The site on this DUF2087 domain-containing protein mixes nonpolar side chains with charged and polar groups, spread over helix, strand and loop. A binder has to cover the nonpolar surface while giving any polar group it buries a partner to replace the water it displaces.

The target sequence is: MRYHYTEQEKENVVTNFMENNKVTKVPAKEKKKYILLAEFITRFEQGKIYTEKEINAELLKVYPTGEYVEQRRYLITFSFFKRTSDGSQYWLNLEE

The starting binder, a nanobody, is: EVQLLESGGGEVQPGGSLRLSCAASGFTFSDAVMSWYRQAPGKQREWVSTILNEGITLYAESVKGRFTISRDNAKNTLYLQMSSLRAEDTAVYYCAKLKSSGTSSGPTESNFYWGQGTLVTVKP

Predicted structure:
């Protein structure tokens, strides 16, 4: 599932929920969660395979420690990433 | 049919800047995932940058902070602004359009249409 959002909407979410390139609190609204993760995925490379441990490490750099498992699930739910059924491999999803 | 035509390549000195363009036709450009790849002589084609239809941009680590991908949907044109160019950036640069959606395959370059390429040479 994908949301459409404007540059202004992105700037508002970043202003309200991020400080110093870290998420200070996770928004309650799903669209705002989507926008934050859309910014987060710019850390990754197309065509590279990541382990779950590598994804967790990147999430922990940006999101509060208690949030990373839920945010990792949203990477799949929002179709930013695909993964193998056993969770051993993750990669950026570029399909629409 | 999909057509991609790159332009803007040339010779520059190290530290210089160059802007590549890719004129696109044969598909709804605003819906497309568009990419730049490059291939140095004797090397494999490598991913440089991707822009999603909603504007999310992705970069290879080797070009992050130096290259900027953009698109102009009204002109059906993809751009790559390159700055702080280095000798290792010398390559043929290819515009690429992701093929049909719905595949469950992992990341694979066979899923792209390719332009003919434009040569960028950074002189030592």
């Amino acid at each position: 599932m994908r949301y459409h959002y404007t540059e202004q909407e992105k700037e508002n979410v970043v202003t309200n929920f991020m400080e110093n390139n870290k998420v200070t609190k996770v928004p309650a609204k799903e669209k705002k969660k989507y926008i934050l993760l859309a910014e987060f995925i710019t850390r990754f490379e197309q065509g590279k395979i990541y382990t779950e441990k590598e994804i967790n490490a990147e999430l922990l750099k940006v999101y509060p420690t208690g949030e990373y498992v839920e945010q990792r699930r949203y990477l799949i739910t929002f179709s930013f990433f695909k993964r193998t059924s056993d969770g051993s491999q993750y990669w950026l999803n570029l399909e629409e | 049919e999909v057509q991609l035509l790159e332009s803007g390549g040339g010779e520059v000195q190290p530290g210089g800047s160059l802007r590549l363009s890719c004129a696109a036709s044969g598909f709804t450009f605003s819906d497309a995932v568009m990419s730049w790849y490059r291939q140095a002589p004797g090397k494999q084609r490598e991913w440089v940058s991707t822009i999603l239809n909603e504007g999310i941009t992705l970069y290879a680590e080797s070009v992050k902070g130096r290259f900027t991908i953009s698109r102009d949907n009204a002109k059906n044109t993809l751009y790559l602004q390159m700055s702080s160019l280095r000798a290792e950036d010398t390559a043929v640069y290819y515009c690429a359009k992701l093929k049909s959606s719905g595949t469950s395959s992992g990341p694979t370059e066979s899923n792209f249409y390719w332009g003919q390429g434009t040569l960028v040479t950074v002189k030592p």

Every structure here is computed rather than measured, and every effect on binding is a judgment drawn from a model's assessment of the interface. Numbering is sequential along each chain and follows no antibody scheme. Residues belong to the nanobody unless marked as the target's. Each variant is made from the best design so far, the incumbent, and compared with it.

The first variant changes N to K at position 53 in CDR2 and G to D at position 102 in CDR3. N53 rests against target E96, and G102 makes a backbone hydrogen bond to target E95. One would expect this variant to bind much more tightly than the start, and it becomes the incumbent. K53 only grazes target E96 and D102 has no steady partner, but E61 gains a backbone bond to target E45, while S101 gains one to target E95 and T103 loses its own. A positive charge may suit this acidic stretch, though neither mutation is tested alone.

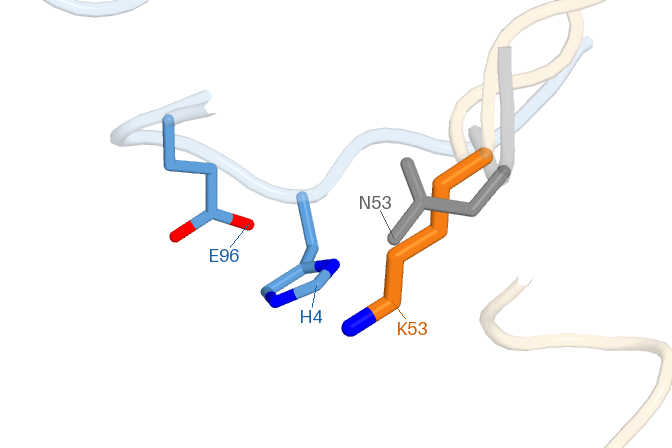
N to K at position 53, with the old side chain gray, the new one orange, and target H4 and E96 blue. Each close-up shows one of several predicted models, with close polar atoms joined by dashes; the discussion ignores those that don't recur across predictions.

Next come L to Y at position 58, which lies against target L92, and S to Y at position 110, which has no lasting contact. The predicted annotation is strongly affinity-reducing, so the incumbent stays. The model cannot place this variant reliably. Tyrosine may be too large at 58, but the two mutations cannot be separated.

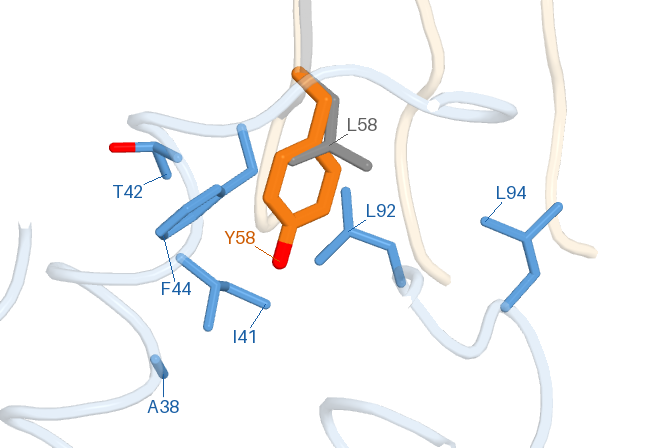
L to Y at position 58, laid onto the earlier pose near target I41, T42, L92 and L94.

T to L at position 50 is paired with T to Y at position 103. T50 hydrogen-bonds to target Q46, while T103 bonds to target K82 and W91 and leans on the latter. Evaluated in the model, the pair hurts binding badly and is dropped. No dependable pose emerges. Leucine cannot make threonine's side-chain hydrogen bond, and tyrosine may not fit where threonine does.

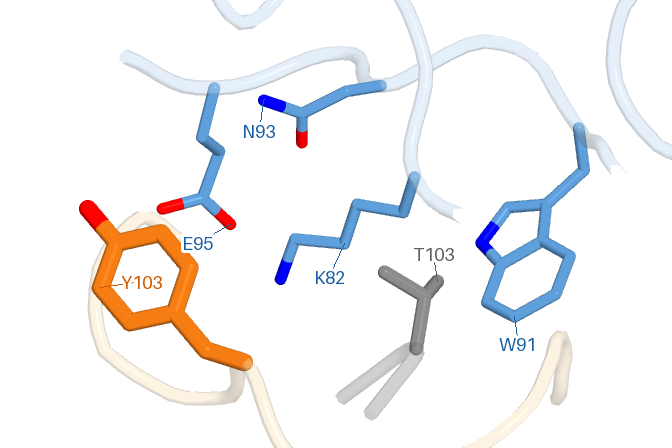
T to Y at position 103, laid onto the earlier pose near target K82, W91, N93 and E95.

Another variant changes V to E at position 33 in CDR1 and L to W at position 98 in CDR3. V33 brushes target L94, and L98 sits against target L94 and E95. With both in the sequence, predicted affinity is far lower, and neither is kept. The pose is uncertain, but a carboxylate and a bulky indole could each be awkward beside the target's leucine.

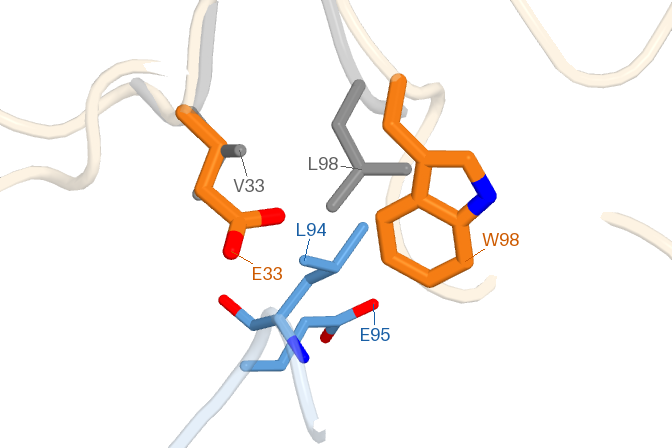
L to W at position 98 and V to E at position 33, laid onto the earlier pose near target L94 and E95.

Now take T to S at position 50 with L to Y at position 52. T50 bonds to target Q46, and L52 covers target L94. The model expects binding to fall, so the incumbent stands. Y52 reaches the backbone of target N93 and K97 gains a salt bridge to target E96, but S50 scarcely meets target Q46, and Y37 and W47 lose their bonds to it. The new contacts apparently do not repay the loss around that glutamine.

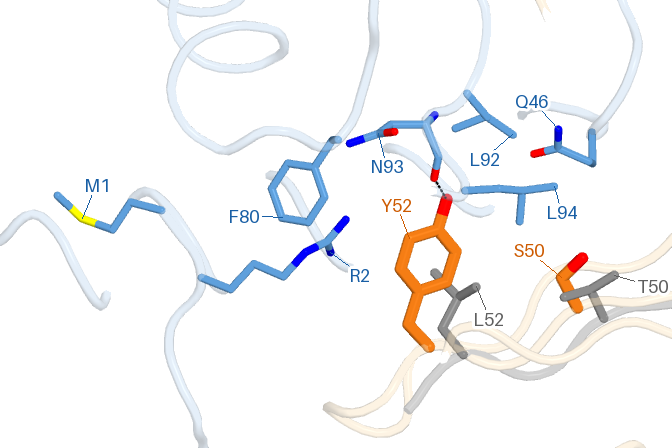
L to Y at position 52 and T to S at position 50, with target residues including Q46, N93 and L94.

F to V at position 112 alters a CDR3 residue at the fringe of target Q46. One would expect this variant to bind much more weakly than the incumbent, and it is set aside. It has no reliable pose, and so faint a contact does not explain the result. The ring may support the nanobody's own loop.

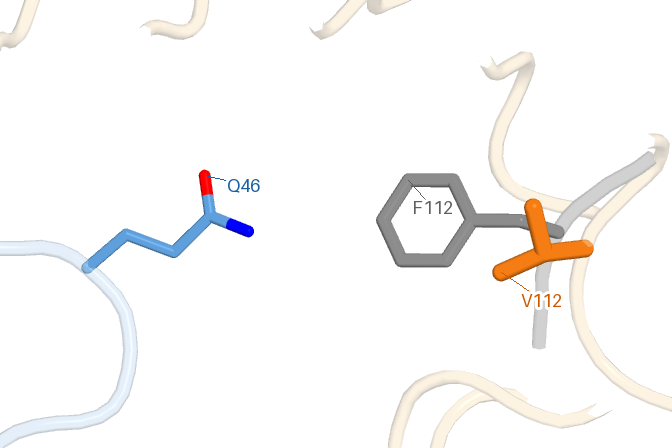
F to V at position 112, laid onto the earlier pose beside target Q46.

E to S at position 54 replaces a CDR2 residue that lies against target M1 and close to target E96. The predicted annotation is affinity-enhancing, and the variant becomes the incumbent. S54 keeps the contact with target M1, although L98 eases away from target E95. The likely benefit is relief of repulsion between two carboxylates, which requires no new contact.

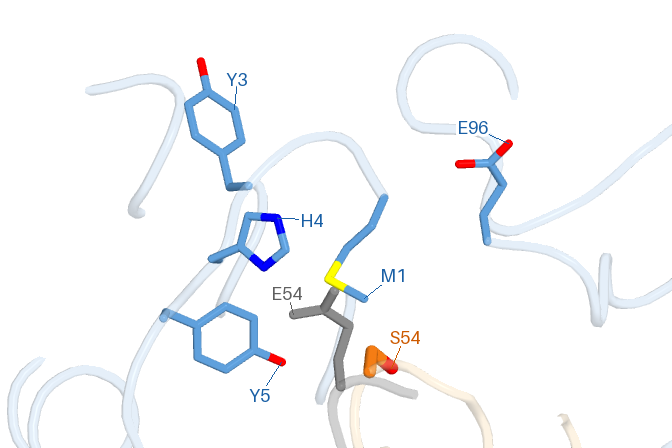
E to S at position 54, with target M1, Y3, H4, Y5 and E96.

Y to K at position 59 comes with L to R at position 98. Y59 skims target E45, and L98 now lightly touches target L94 and E95. In the computed evaluation the pair hurts binding and is not kept. K59 remains peripheral, R98 lies along target L94, and K64 loses a bond to the backbone of target T42, though T103 regains one to target E95. Arginine's charge may be a poor match for a leucine surface.

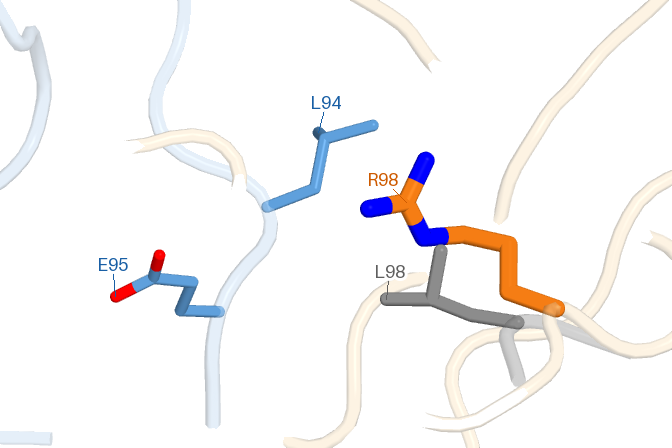
L to R at position 98, with target L94 and E95.

Within CDR3, S to Y at position 101 joins P to V at position 107. S101 grazes target E95, while P107 rests on target G47 and L94. Once these are in, affinity is predicted to be lower, leaving the incumbent in place. Y101 contacts target W91 and L94 and bonds to the backbone of target L92, but V107 keeps only target G47, and V33 also loses target L94. The ring may displace existing packing, or the loop may miss proline's stiffness.

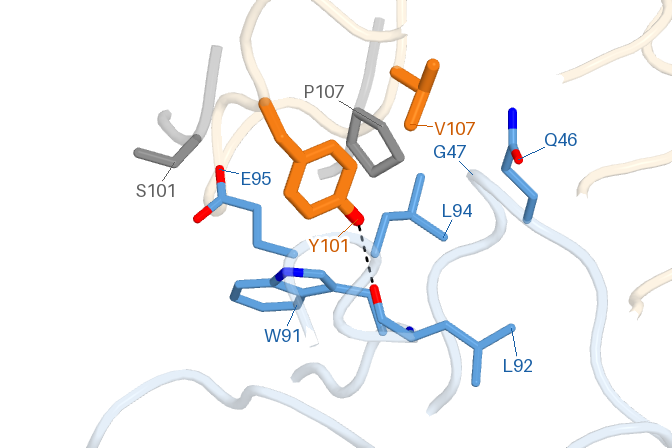
P to V at position 107 and S to Y at position 101, with target residues including G47, W91, L92 and L94.

L to H at position 52 and L to F at position 98 change two neighbors of target L94, the first in firm contact and the second in light contact. The model expects binding to fall sharply, and both leucines stay. H52 turns to target E96 and F98 covers target L94 and E95, while Y37, W47 and T50 all lose their bonds to target Q46. Repacking one patch seems to disturb another.

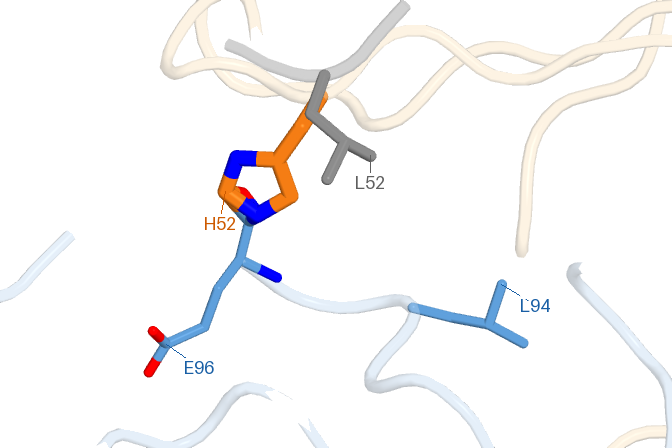
L to H at position 52, with target L94 and E96.

Consider S to D at position 54 with T to A at position 103. S54 touches target M1, and T103 makes a backbone bond to target W91. One would expect far weaker binding than the incumbent's, so the pair is discarded. D54 only brushes target Y34, and A103 only brushes target W91. Restoring negative charge at 54 and loosening the CDR3 contact could both contribute.

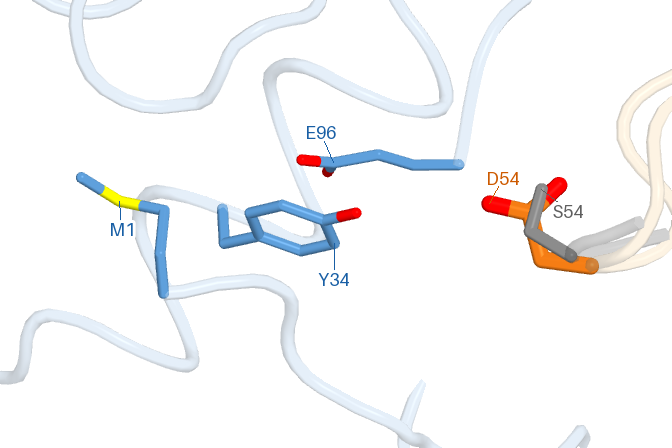
S to D at position 54, with target M1, Y34 and E96.

T to A at position 103, beside target W91, appears again with L to I at position 52, which rests on target L94. The predicted annotation is strongly affinity-reducing, and the incumbent remains. I52 still meets target L94 and S35 gains a bond to target Q46, but A103 again lacks the backbone bond. Suspicion falls on the shared alanine, although no variant isolates it.

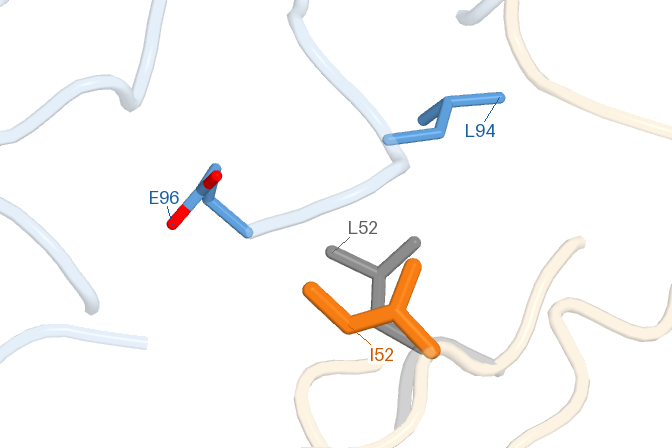
L to I at position 52, with target L94 and E96.

S to Y at position 100 enlarges a residue that just reaches target E95. As modelled, it neither helps nor hurts binding appreciably and is not carried forward. Y100 makes the same marginal contact, suggesting that the ring finds room but little to engage.

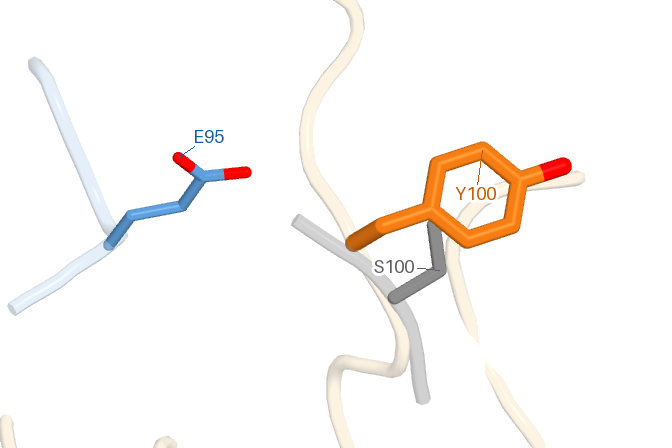
S to Y at position 100, with target E95.

S to Y at position 100 is then combined with S to W at position 101, both serines being at the edge of target E95. With these in the sequence, predicted affinity is lower, and the serines stay. Y100 is still marginal, while W101 spreads over target W91, N93 and L94 and makes a backbone bond to target E95. Since Y100 alone is about neutral, tryptophan is the likely cause, perhaps because accommodating it strains the loop.

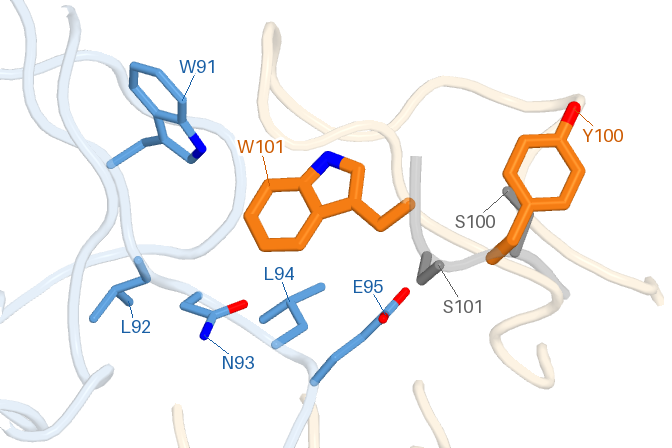
S to W at position 101 and S to Y at position 100, with target W91 through E95.

In CDR2, L to D at position 52 accompanies L to F at position 58. These leucines contact target L94 and L92, respectively. The model expects binding to fall steeply, and neither mutation is retained. D52 nearly loses target L94, F58 touches a broader patch including target I41 and T42, and the pose shifts, with Y37 and W47 giving up target Q46. Charge beside a nonpolar residue, added bulk or both may push the binder out of register.

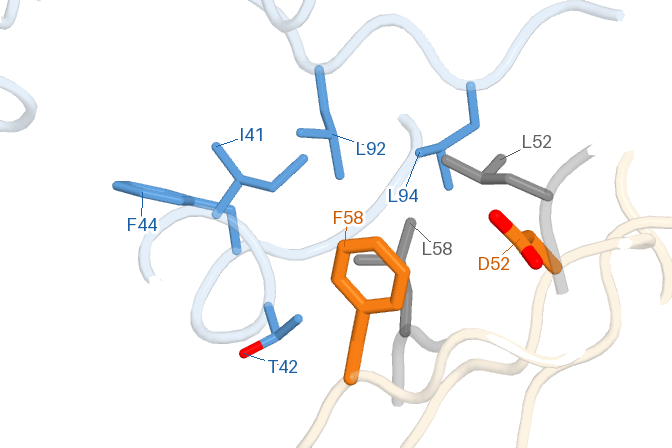
L to F at position 58 and L to D at position 52, with target I41, T42, F44, L92 and L94.

V to W at position 33 replaces a side chain nestled against target L94. One would expect this variant to bind far more weakly, so valine stays. No trustworthy pose is found. Together with the earlier glutamate variant, this suggests that the position suits a compact nonpolar residue.

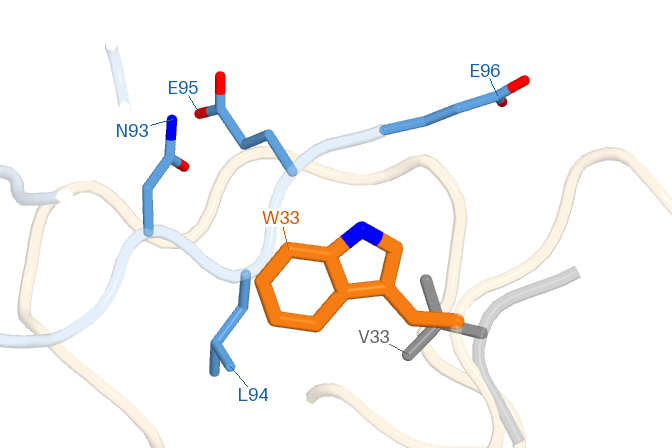
V to W at position 33, laid onto the earlier pose near target N93 through E96.

K to F at position 53 and D to Y at position 102 alter residues that now lightly touch target M1 and E95, respectively. The predicted annotation is affinity-reducing, and the incumbent holds. F53 lies against target R2 and E96, and Y102 contacts target L94 and E95 with a bond to the former's backbone, while S54 loses target M1. Charged side chains may suit these polar surroundings better than rings do.

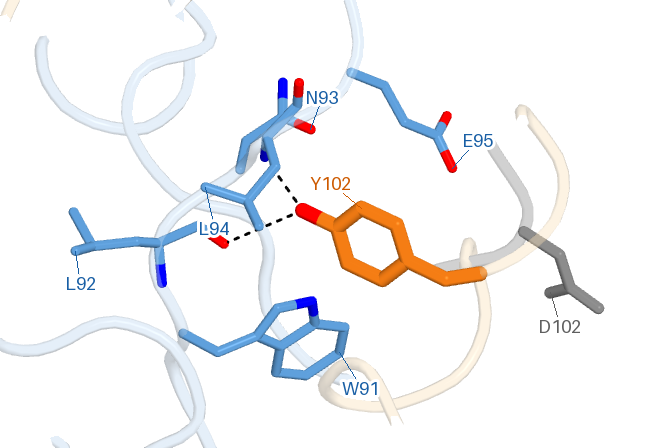
D to Y at position 102, with target W91 through E95.

S to G at position 101 is paired with G to P at position 106. S101 skims target E95, and G106 skims target W91. Evaluated in the model, the pair helps binding and is carried forward. G101 remains marginal, whereas P106 settles against target G47, I49 and W91, and L98 regains its packing with target E95. Proline plausibly adds nonpolar contact while stiffening the loop, though glycine may share the credit by easing a turn.

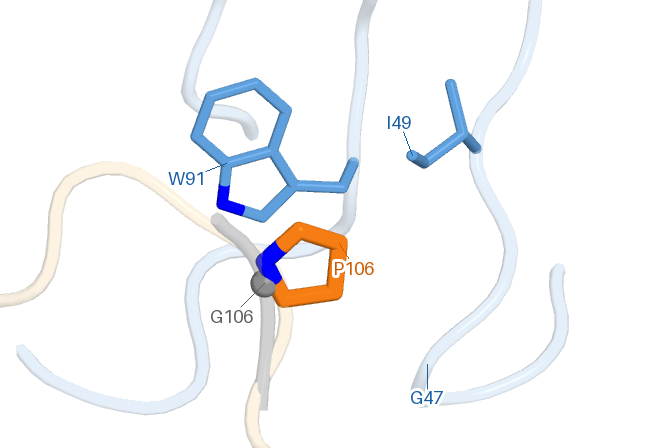
G to P at position 106, with target G47, I49 and W91.

This variant is the best overall and is predicted to bind far more tightly than the start. It carries K53, S54, G101, D102 and P106, and its sequence is: EVQLLESGGGEVQPGGSLRLSCAASGFTFSDAVMSWYRQAPGKQREWVSTILKSGITLYAESVKGRFTISRDNAKNTLYLQMSSLRAEDTAVYYCAKLKSGDTSSPPTESNFYWGQGTLVTVKP

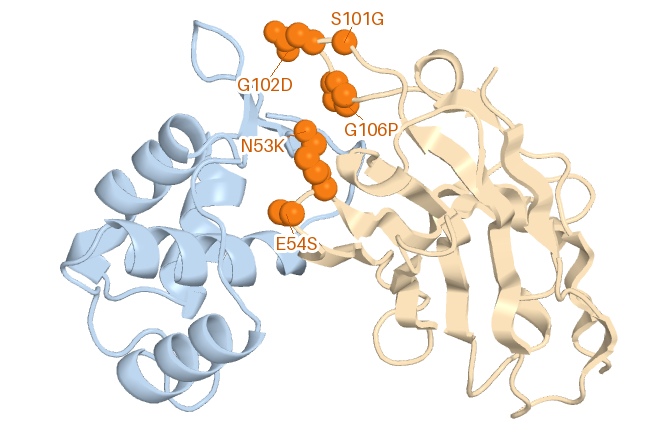
The final complex, with the target pale blue, the binder pale orange, and side chains that differ from the start as orange spheres.

The predictions favor a binder that holds two target residues at once, as the confidently modelled final interface does. Target Q46 takes hydrogen bonds from Y37, W47 and T50, so these positions need well-placed polar groups. Target L94 is surrounded by V33, L52, L98 and P107, where modest nonpolar side chains are preferred. I56 extends the nonpolar contact to target A38 and I41, and L58 to target L92, while E61 and K64 add hydrogen bonds at target E45 and T42.

In CDR3, the predictions favor proline at 106 against target G47, I49 and W91, together with a small residue at 101. D102 forms a salt bridge with target K82, T103 makes a backbone bond to the same residue, and F112 is worth keeping despite its faint contact. Near the target's acidic end, lysine at 53 and a small neutral residue at 54 fare best. The predictions argue against negative charge at 54, charges or large rings crowded around target L94, and added contacts that come at the expense of the hydrogen bonds to target Q46.